Changing a nanobody against bacterial glyoxalase

The target is a bacterial glyoxalase: MAAILGLGGLFIKSEDPAAMGAWYKQVLGIDWGEYGAIFPHPDRGFTLISGFKHTSHYFDPSPLPVMLNLIVDDLDGMLDRVKAAGVEPLGRDDSDPNGRFGWLIDPWGLKIELWQPPAPAG

Our starting nanobody, numbered sequentially along its chain, is this: QLQLVESGGGLVQAGGSLRLSCTASGSLLFMGWFRQGPGKEREFVASILVIGGITYYVDSVKGRFTISRDNAKNTLYLQMNSLKSEDTAVYYCAASPGPRLRGAEHWGKGTRVTVSS

In silico complex, binder last:
Amino acid sequence: MAAILGLGGLFIKSEDPAAMGAWYKQVLGIDWGEYGAIFPHPDRGFTLISGFKHTSHYFDPSPLPVMLNLIVDDLDGMLDRVKAAGVEPLGRDDSDPNGRFGWLIDPWGLKIELWQPPAPAG
Amino acid sequence: QLQLVESGGGLVQAGGSLRLSCTASGSLLFMGWFRQGPGKEREFVASILVIGGITYYVDSVKGRFTISRDNAKNTLYLQMNSLKSEDTAVYYCAASPGPRLRGAEHWGKGTRVTVSS
């Protein structure tokens, strides 16, 4: 039987794709090469597509019906990088049981959620 | 519309046990329990990632409380043992389509637990 095997990519329109790549590289440190940002599939874990109600304010102030969640190893360090690049984060939350979170908006109106999952036991 | 309904609260003496239930009309990947004691802010108690069964607990309940889920019944449980007076609170069930439970769109109305000394 035919099956969907997983998420193959996220593709974003931009007036200038090279400038978009440069922004993501400068602000988030993403290794954006000539083919874009390539993240190898992890050995374990999963990637999630999930729906929020259309009345949800969770994506505010972005008007877009999508939000990009990016896993980070060190939220404090990543937010420092974001600020050093001249971008003011929308906020952060360090009190959630499922890890630590930070938010920003890219120049194209996309809300980005940075997620540091909880450390493994030990 | 996802609905969450808690039950199982009540009055119990210190050292006793209660089992809370949260019945959901649908499924979301991230679920958990929060509580709000008298005069206190709502605090995290326990969470579960429905796929894989990974659980987290606030330190004050580790070893005493167990979170679990019956996927067939869409029901989340909190088994509370060795109850202490400081566990007195309204307990809330939460569910979220994303990993941040404090951003959950779906909360129950709560079930009251009173632990008498």
């Amino acid at each position: 039987m035919a099956a969907i095997l997983g998420l193959g990519g996220l593709f974003i329109k931009s007036e200038d794709p090279a400038a978009m790549g440069a922004w993501y590289k400068q602000v988030l440190g993403i290794d954006w090469g000539e083919y874009g940002a390539i993240f190898p599939h992890p050995d374990r874990g999963f990637t999630l597509i999930s729906g929020f109600k259309h009345t949800s304010h969770y994506f505010d102030p972005s008007p877009l019906p999508v939000m990009l969640n990016l896993i980070v190893d060190d939220l404090d360090g990543m937010l420092d990088r974001v600020k050093a690049a001249g971008v003011e984060p929308l906020g952060r939350d360090d009190s959630d049981p499922n890890g630590r979170f930070g938010w920003l908006i890219d120049p194209w109106g996309l809300k980005i959620e940075l997620w540091q999952p909880p450390a493994p036991a030990g | 519309q996802l609905q969450l309904v808690e039950s199982g609260g009540g009055l119990v003496q210190a050292g006793g046990s209660l089992r809370l239930s949260c019945t959901a009309s649908g499924s979301l990947l991230f679920m958990g329990w929060f509580r709000q004691g008298p005069g206190k802010e709502r605090e995290f108690v326990a969470s579960i990632l429905v796929i894989g069964g990974i659980t987290y607990y606030v330190d004050s309940v580790k070893g005493r409380f167990t979170i679990s889920r019956d996927n067939a019944k869409n029901t989340l449980y909190l088994q509370m043992n060795s109850l202490k007076s400081e566990d007195t609170a309204v307990y809330y069930c939460a569910a979220s389509p994303g990993p941040r439970l404090r951003g959950a769109e779906h909360w129950g109305k709560g079930t009251r637990v009173t632990v008498s000394s």

Every structure and outcome here is a computed prediction, and nothing is measured in an experiment.

1. Probably, P97I+P99Y+E105W leaves the binder holding the target far less tightly, by prediction. Beforehand, binder P97 lies against target G51 and F52, binder P99 against target F101 and W115, and binder E105 hydrogen-bonds to target K53 and S56. Afterwards, the binder cannot be placed reliably. Replacing two rigid prolines with bulkier residues may disturb the loop, but we cannot single out a change. The starting sequence remains our working design.

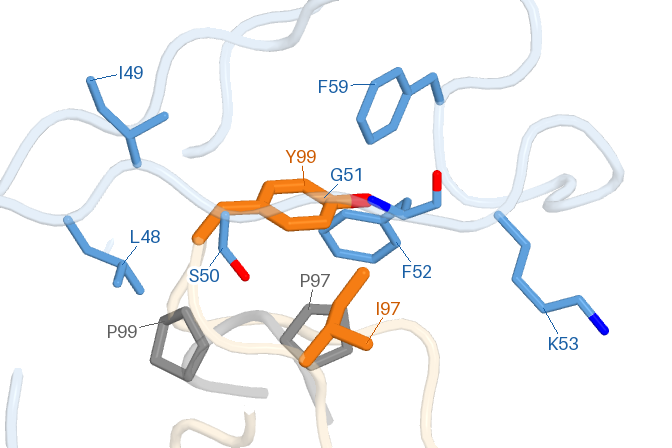
P99Y and P97I, laid onto the earlier pose near target S50, G51 and F52, with old side chains gray, new ones orange and target residues blue. The close-ups each come from a single predicted structure, whose polar contacts are dashed; the discussion ignores those that don't recur across predictions.

2. In the presence of L29Y+R100H+E105I, predicted binding appears about the same. Binder R100 forms a salt bridge with target D93 amid Y58, D96, F101 and W103. Histidine keeps those neighbors and hydrogen-bonds to Y58 and D93, which may compensate for the salt bridge. Binder Y29 keeps target L48 but loses F46, and binder I105 gives up the glutamate's hydrogen bonds. We carry nothing forward.

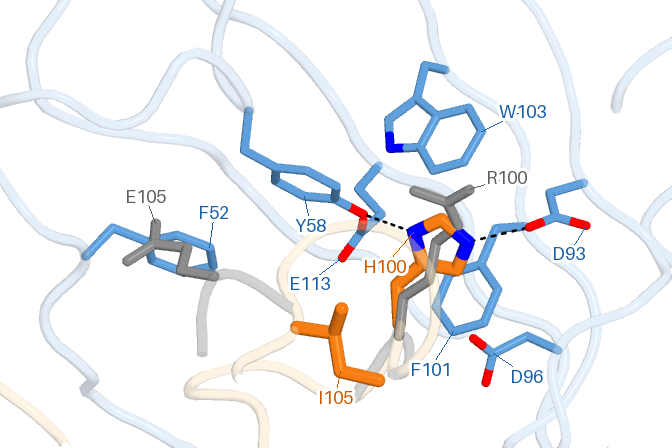
R100H and E105I, with target Y58, D93, F101 and W103.

3. If the binder takes on L29I+R100K+R102Q, its predicted engagement with the target will likely be preserved. Lysine, still long and positive, retains the salt bridge to target D93. Glutamine maintains the hydrogen bonding to target S95 and D96, suggesting that charge is dispensable at binder position 102. Isoleucine still touches target L48, though not F46. The working design stands.

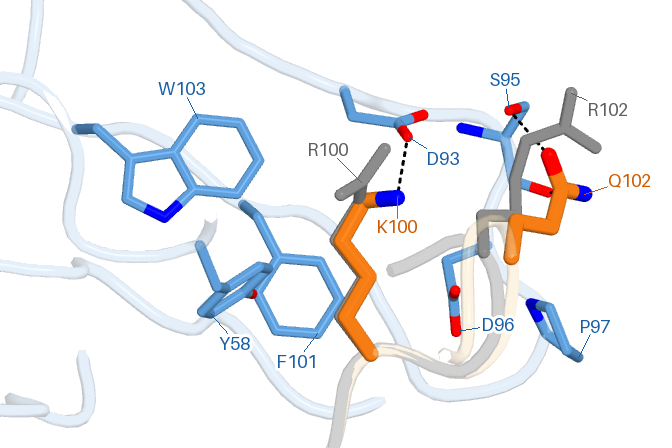
R100K and R102Q, with target D93, S95, D96 and W103.

4. P97H+G98P probably leaves the binder much less tightly bound in the prediction. Originally, binder P97 hydrogen-bonds through its backbone to target S50, while binder G98 only grazes target F52. The variant has no dependable placement. Glycine permits backbone angles that proline forbids, so the loop may lose its shape, although the histidine could also be responsible. We keep neither.

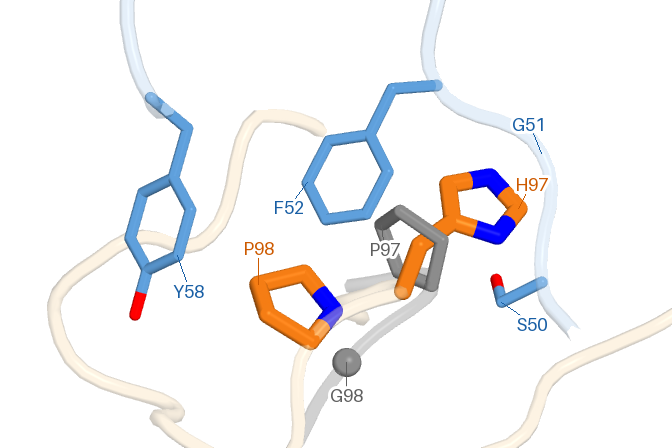
P97H and G98P, beside target S50, G51, F52 and Y58.

5. With P97T+L101N, predicted binding appears greatly diminished. In the working design, binder L101 rests on the target's P97 and makes a backbone hydrogen bond to target D96, while the binder's own P97 sits against target G51 and F52. Making both side chains polar may undermine that packing, but the new complex is too uncertain to show it. Both changes are dropped.

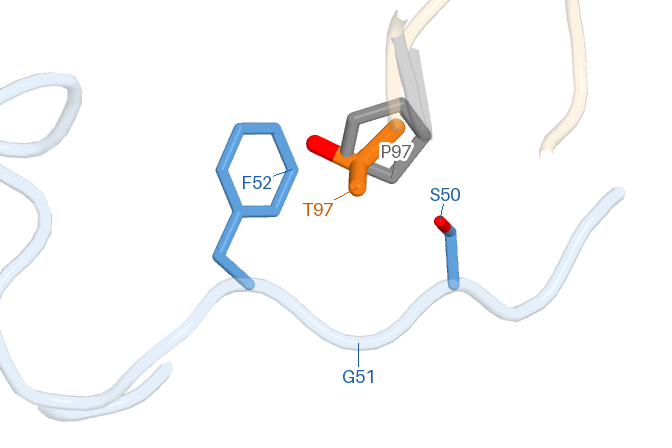
P97T, beside target S50, G51 and F52.

6. If the binder takes on H106A, we can expect its engagement to be preserved. The histidine only brushes target K53, and alanine has no lasting partner; elsewhere, binder F34 comes to touch target P97. The histidine ring seems to contribute little in this design. We leave H106 in place.

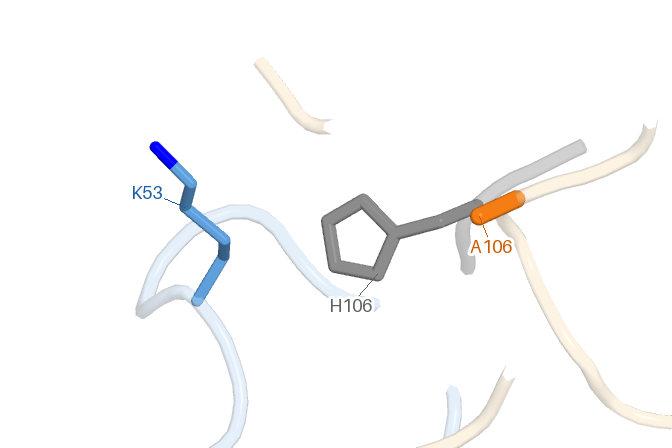
H106A, near target K53.

7. Probably, P97I+G103R leaves modelled binding about as tight as before. Isoleucine keeps the backbone hydrogen bond to target S50 and the contact with F52, though not G51. The new arginine merely skims target D96, and the binder's neighboring R102 loses its hydrogen bond to target S95. So proline is replaceable in this combination, which shifts suspicion in step 1 toward the other changes or their joint effect. Neither change is adopted.

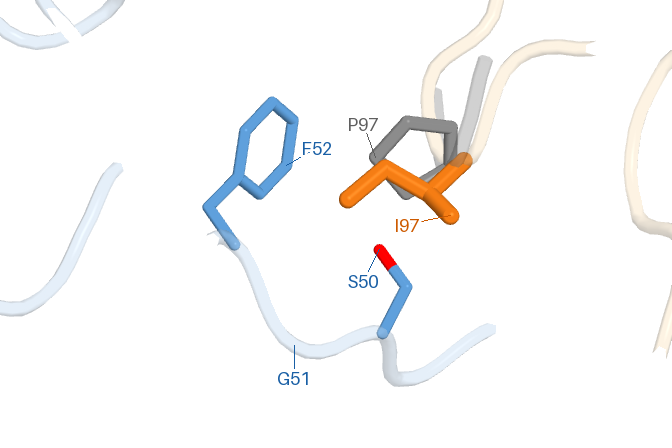
P97I, beside target S50, G51 and F52.

8. In the presence of L101S, computed binding appears diminished. Serine keeps the backbone hydrogen bond to target D96 and adds side-chain bonding to it, but loses leucine's packing against target P97. Binder S47 also leaves that proline, and binder R100 leaves target D96. The inference is that covering the nonpolar proline ring is worth more than extra hydrogen bonding. Leucine stays.

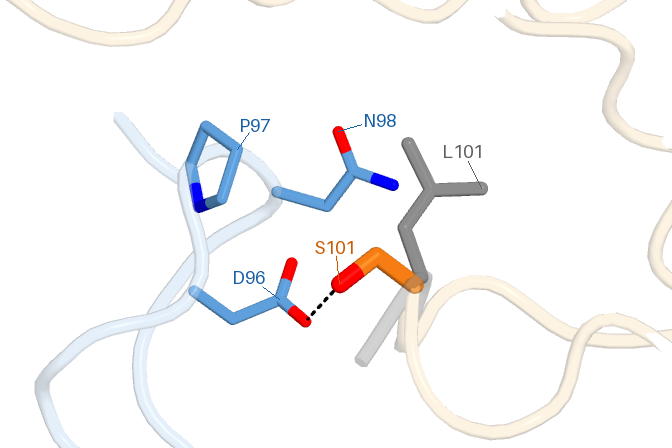
L101S, with target D96, P97 and N98.

9. If the binder takes on G53D, its modelled engagement will likely be preserved. Neither glycine nor aspartate touches the target consistently, which may be why the added charge is tolerated. Binder Q1 loses its hydrogen bond to target K53 at no evident cost. This step leaves the working design unchanged.

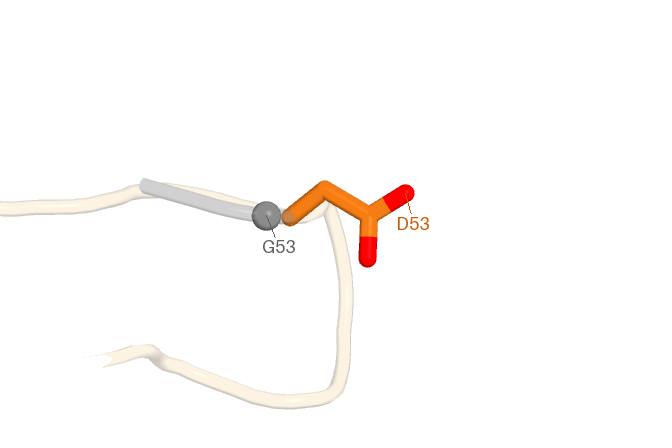
G53D, with no target residue close enough to draw.

10. Probably, L29P+G52D+L101I leaves the binder holding the target more tightly, as predicted. Isoleucine preserves leucine's backbone bond to target D96 and its packing on target P97. Binder P29 keeps target L48 but releases F46, which binder D52 now grazes. Binder I51 gains contact with target F46 and binder H106 with target K53, while binder S47 leaves target P97. The loops may settle more favorably, but no single change earns the credit. All three enter the working design.

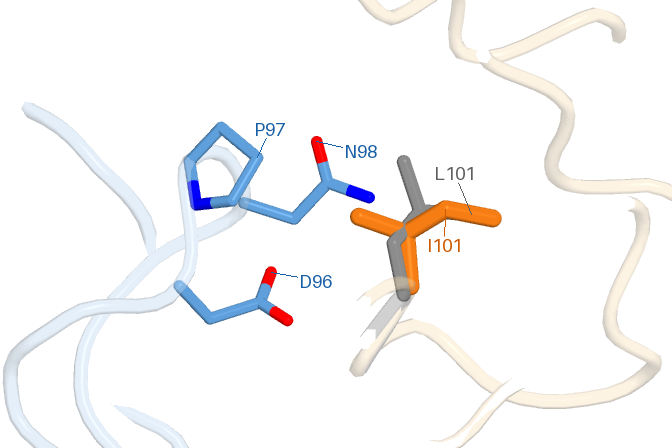
L101I, with target D96, P97 and N98.

11. With D52L+R100H+I101L, predicted binding appears unaffected. Binder L52 lies against target F46, but binder I51 loses that ring. Histidine again substitutes hydrogen bonds to target Y58 and D93 for the salt bridge, and binder L101 does what isoleucine does. Contacts gained around target D96 and P97 may balance those lost at L48 and K53. We stay with the design from step 10.

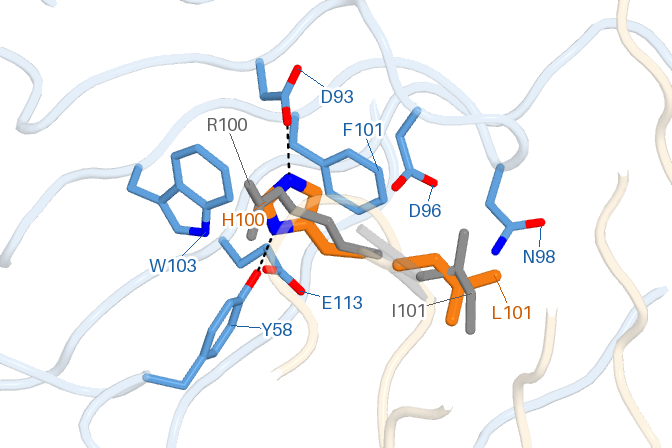
R100H and I101L, with target Y58, D93, D96 and N98.

12. If the binder takes on S47T+G53D, its predicted engagement will likely be enhanced. In the working design, binder S47 hydrogen-bonds to target N98; threonine, with its extra methyl group, rests against target P97 instead. Binder position 53 still has no stable partner. Since G53D alone is neutral in step 9, threonine is the likelier contributor, although the background differs. Both changes go forward.

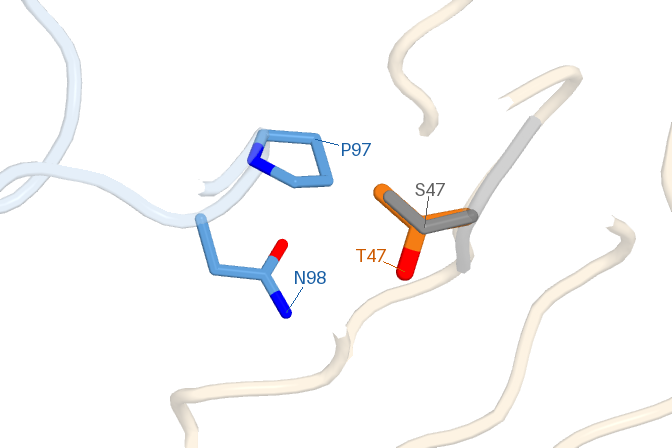
S47T, beside target P97 and N98.

13. Y56L+R100S+E105T probably loosens the binder's modelled hold. Leucine still reaches target P118, as tyrosine does. Serine touches target Y58 and F101 and hydrogen-bonds to D96, but loses the salt bridge to D93 and the contact with W103. Threonine gives up the hydrogen bond to target S56. Losing that bond is tolerated in step 2, so the shortened binder residue 100 is a plausible cause. The set is discarded.

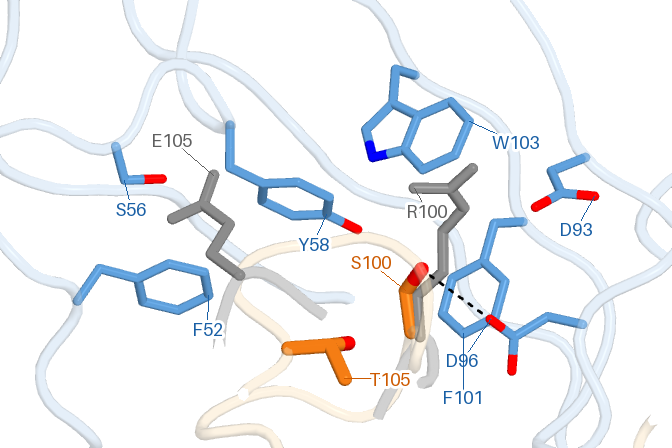
R100S and E105T, with target S56, Y58, D93 and W103.

14. In the presence of P97L+P99I, predicted binding appears diminished. The backbone hydrogen bonds to target S50 and N98 survive. Leucine keeps target F52 but loses G51, while isoleucine adds target F46 to F101 and W115. Elsewhere, binder F30 and Y56 switch partners, leaving target L48 and P118. These mixed shifts do not clearly explain the decline; lost proline rigidity may matter. We retain both prolines.

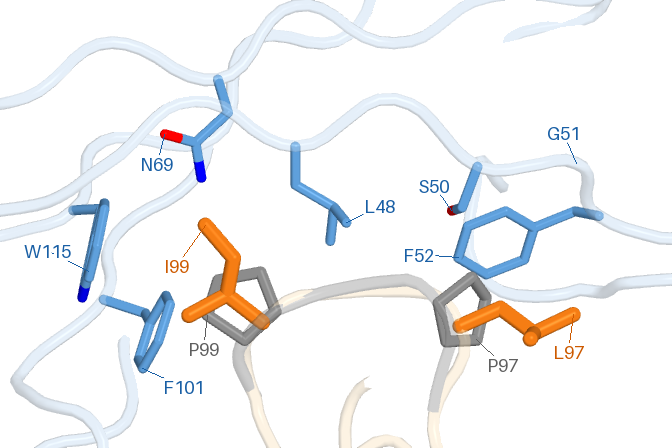
P99I and P97L, with target S50, F52, F101 and W115.

15. If the binder takes on L49N, its computed engagement will likely be enhanced. By now, binder L49 has no persistent target contact, whereas asparagine lies against target F46. Binder Y56 also gains target P97 and N98, although binder F30 leaves target L48 and binder R100 stops packing on target Y58. The small, flat amide may fit beside the aromatic ring and let its neighbors settle. This change joins the working design.

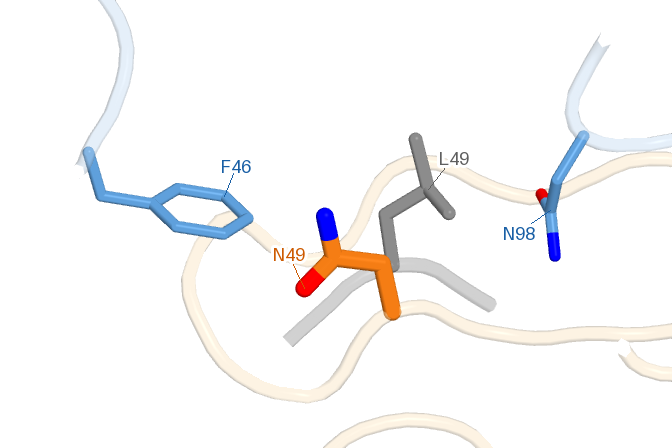
L49N, with target F46 and N98.

16. Probably, R100V leaves the binder less tightly bound in the prediction. Valine touches target Y58, F101 and W103, but cannot supply arginine's salt bridge to D93 or hydrogen bond to Y58, and it no longer reaches D96. Binder Y56 also loses target P97 and N98. Nonpolar contact alone seems insufficient in this aromatic, acidic pocket. Arginine stays.

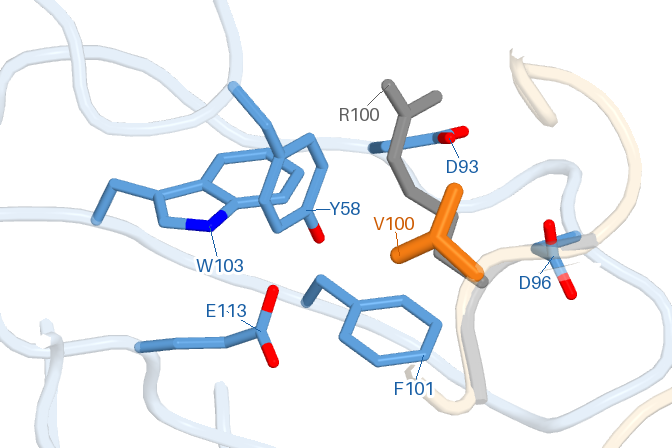
R100V, with target Y58, D93, D96, F101 and W103.

17. With L28D+P97K, modelled binding appears diminished. Binder position 28 has no regular target contact either way. Lysine keeps the backbone bond to target S50 and touches G51 and F52, but no longer packs against S50. Binder Y56 loses target N98, and binder H106 loses target K53. A looser loop could be responsible, as could an indirect effect of the aspartate. Neither change is kept.

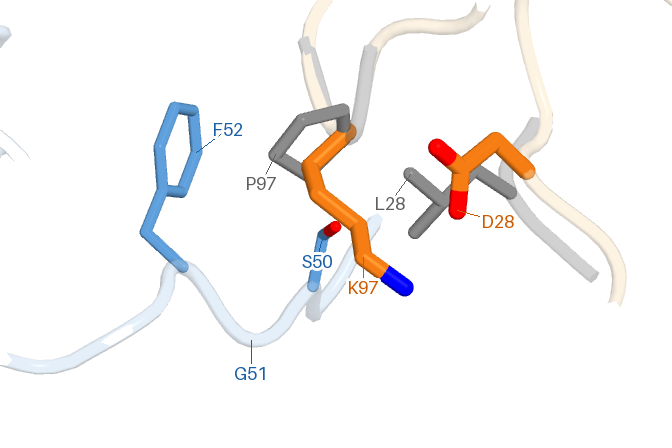
P97K and L28D, with target S50, G51 and F52.

The best design overall comes from step 15 and carries L29P+S47T+L49N+G52D+G53D+L101I. It is predicted to bind far better than the start, and its interface is modelled with confidence.

Here is its sequence: QLQLVESGGGLVQAGGSLRLSCTASGSLPFMGWFRQGPGKEREFVATINVIDDITYYVDSVKGRFTISRDNAKNTLYLQMNSLKSEDTAVYYCAASPGPRIRGAEHWGKGTRVTVSS

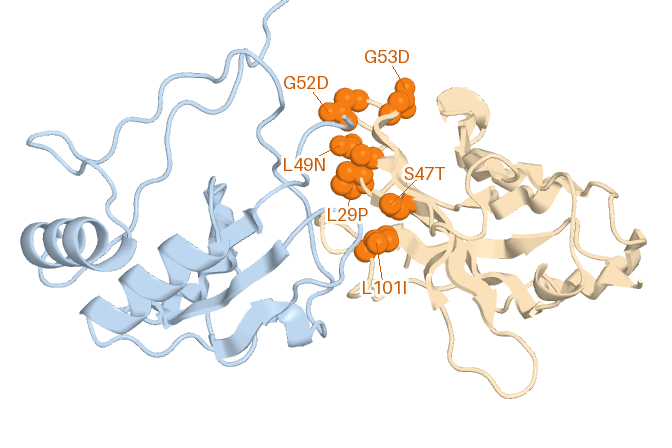
The whole final complex, with the target pale blue, the binder pale orange and side chains that differ from the start as orange spheres.

So what does this target want from a binder? The predictions favor an interface carried by the binder loop from 97 to 102, whose backbone hydrogen-bonds to target S50, N98 and D96. They favor proline at binder 97, against target G51 and F52, and at binder 99, against target F101 and W115, with glycine between. These positions change only in combinations, and isoleucine at 97 is tolerated in one.

At binder 100, they favor a side chain that both lies among the target's aromatic rings and makes a polar contact with target D93: arginine, with lysine or histidine as apparent alternatives. Binder 101 does best as isoleucine or leucine, covering target P97. At binder 102, arginine or glutamine can hydrogen-bond to target S95.

Around that loop, the predictions favor binder T47 joining F44 and Y56 on target P97, and binder N49 and I51 against target F46. Binder positions 29, 53, 105 and 106 look more permissive. What they disfavor is a short side chain at binder 100, a small polar one at 101, and replacing the binder's P97 together with G98 or P99.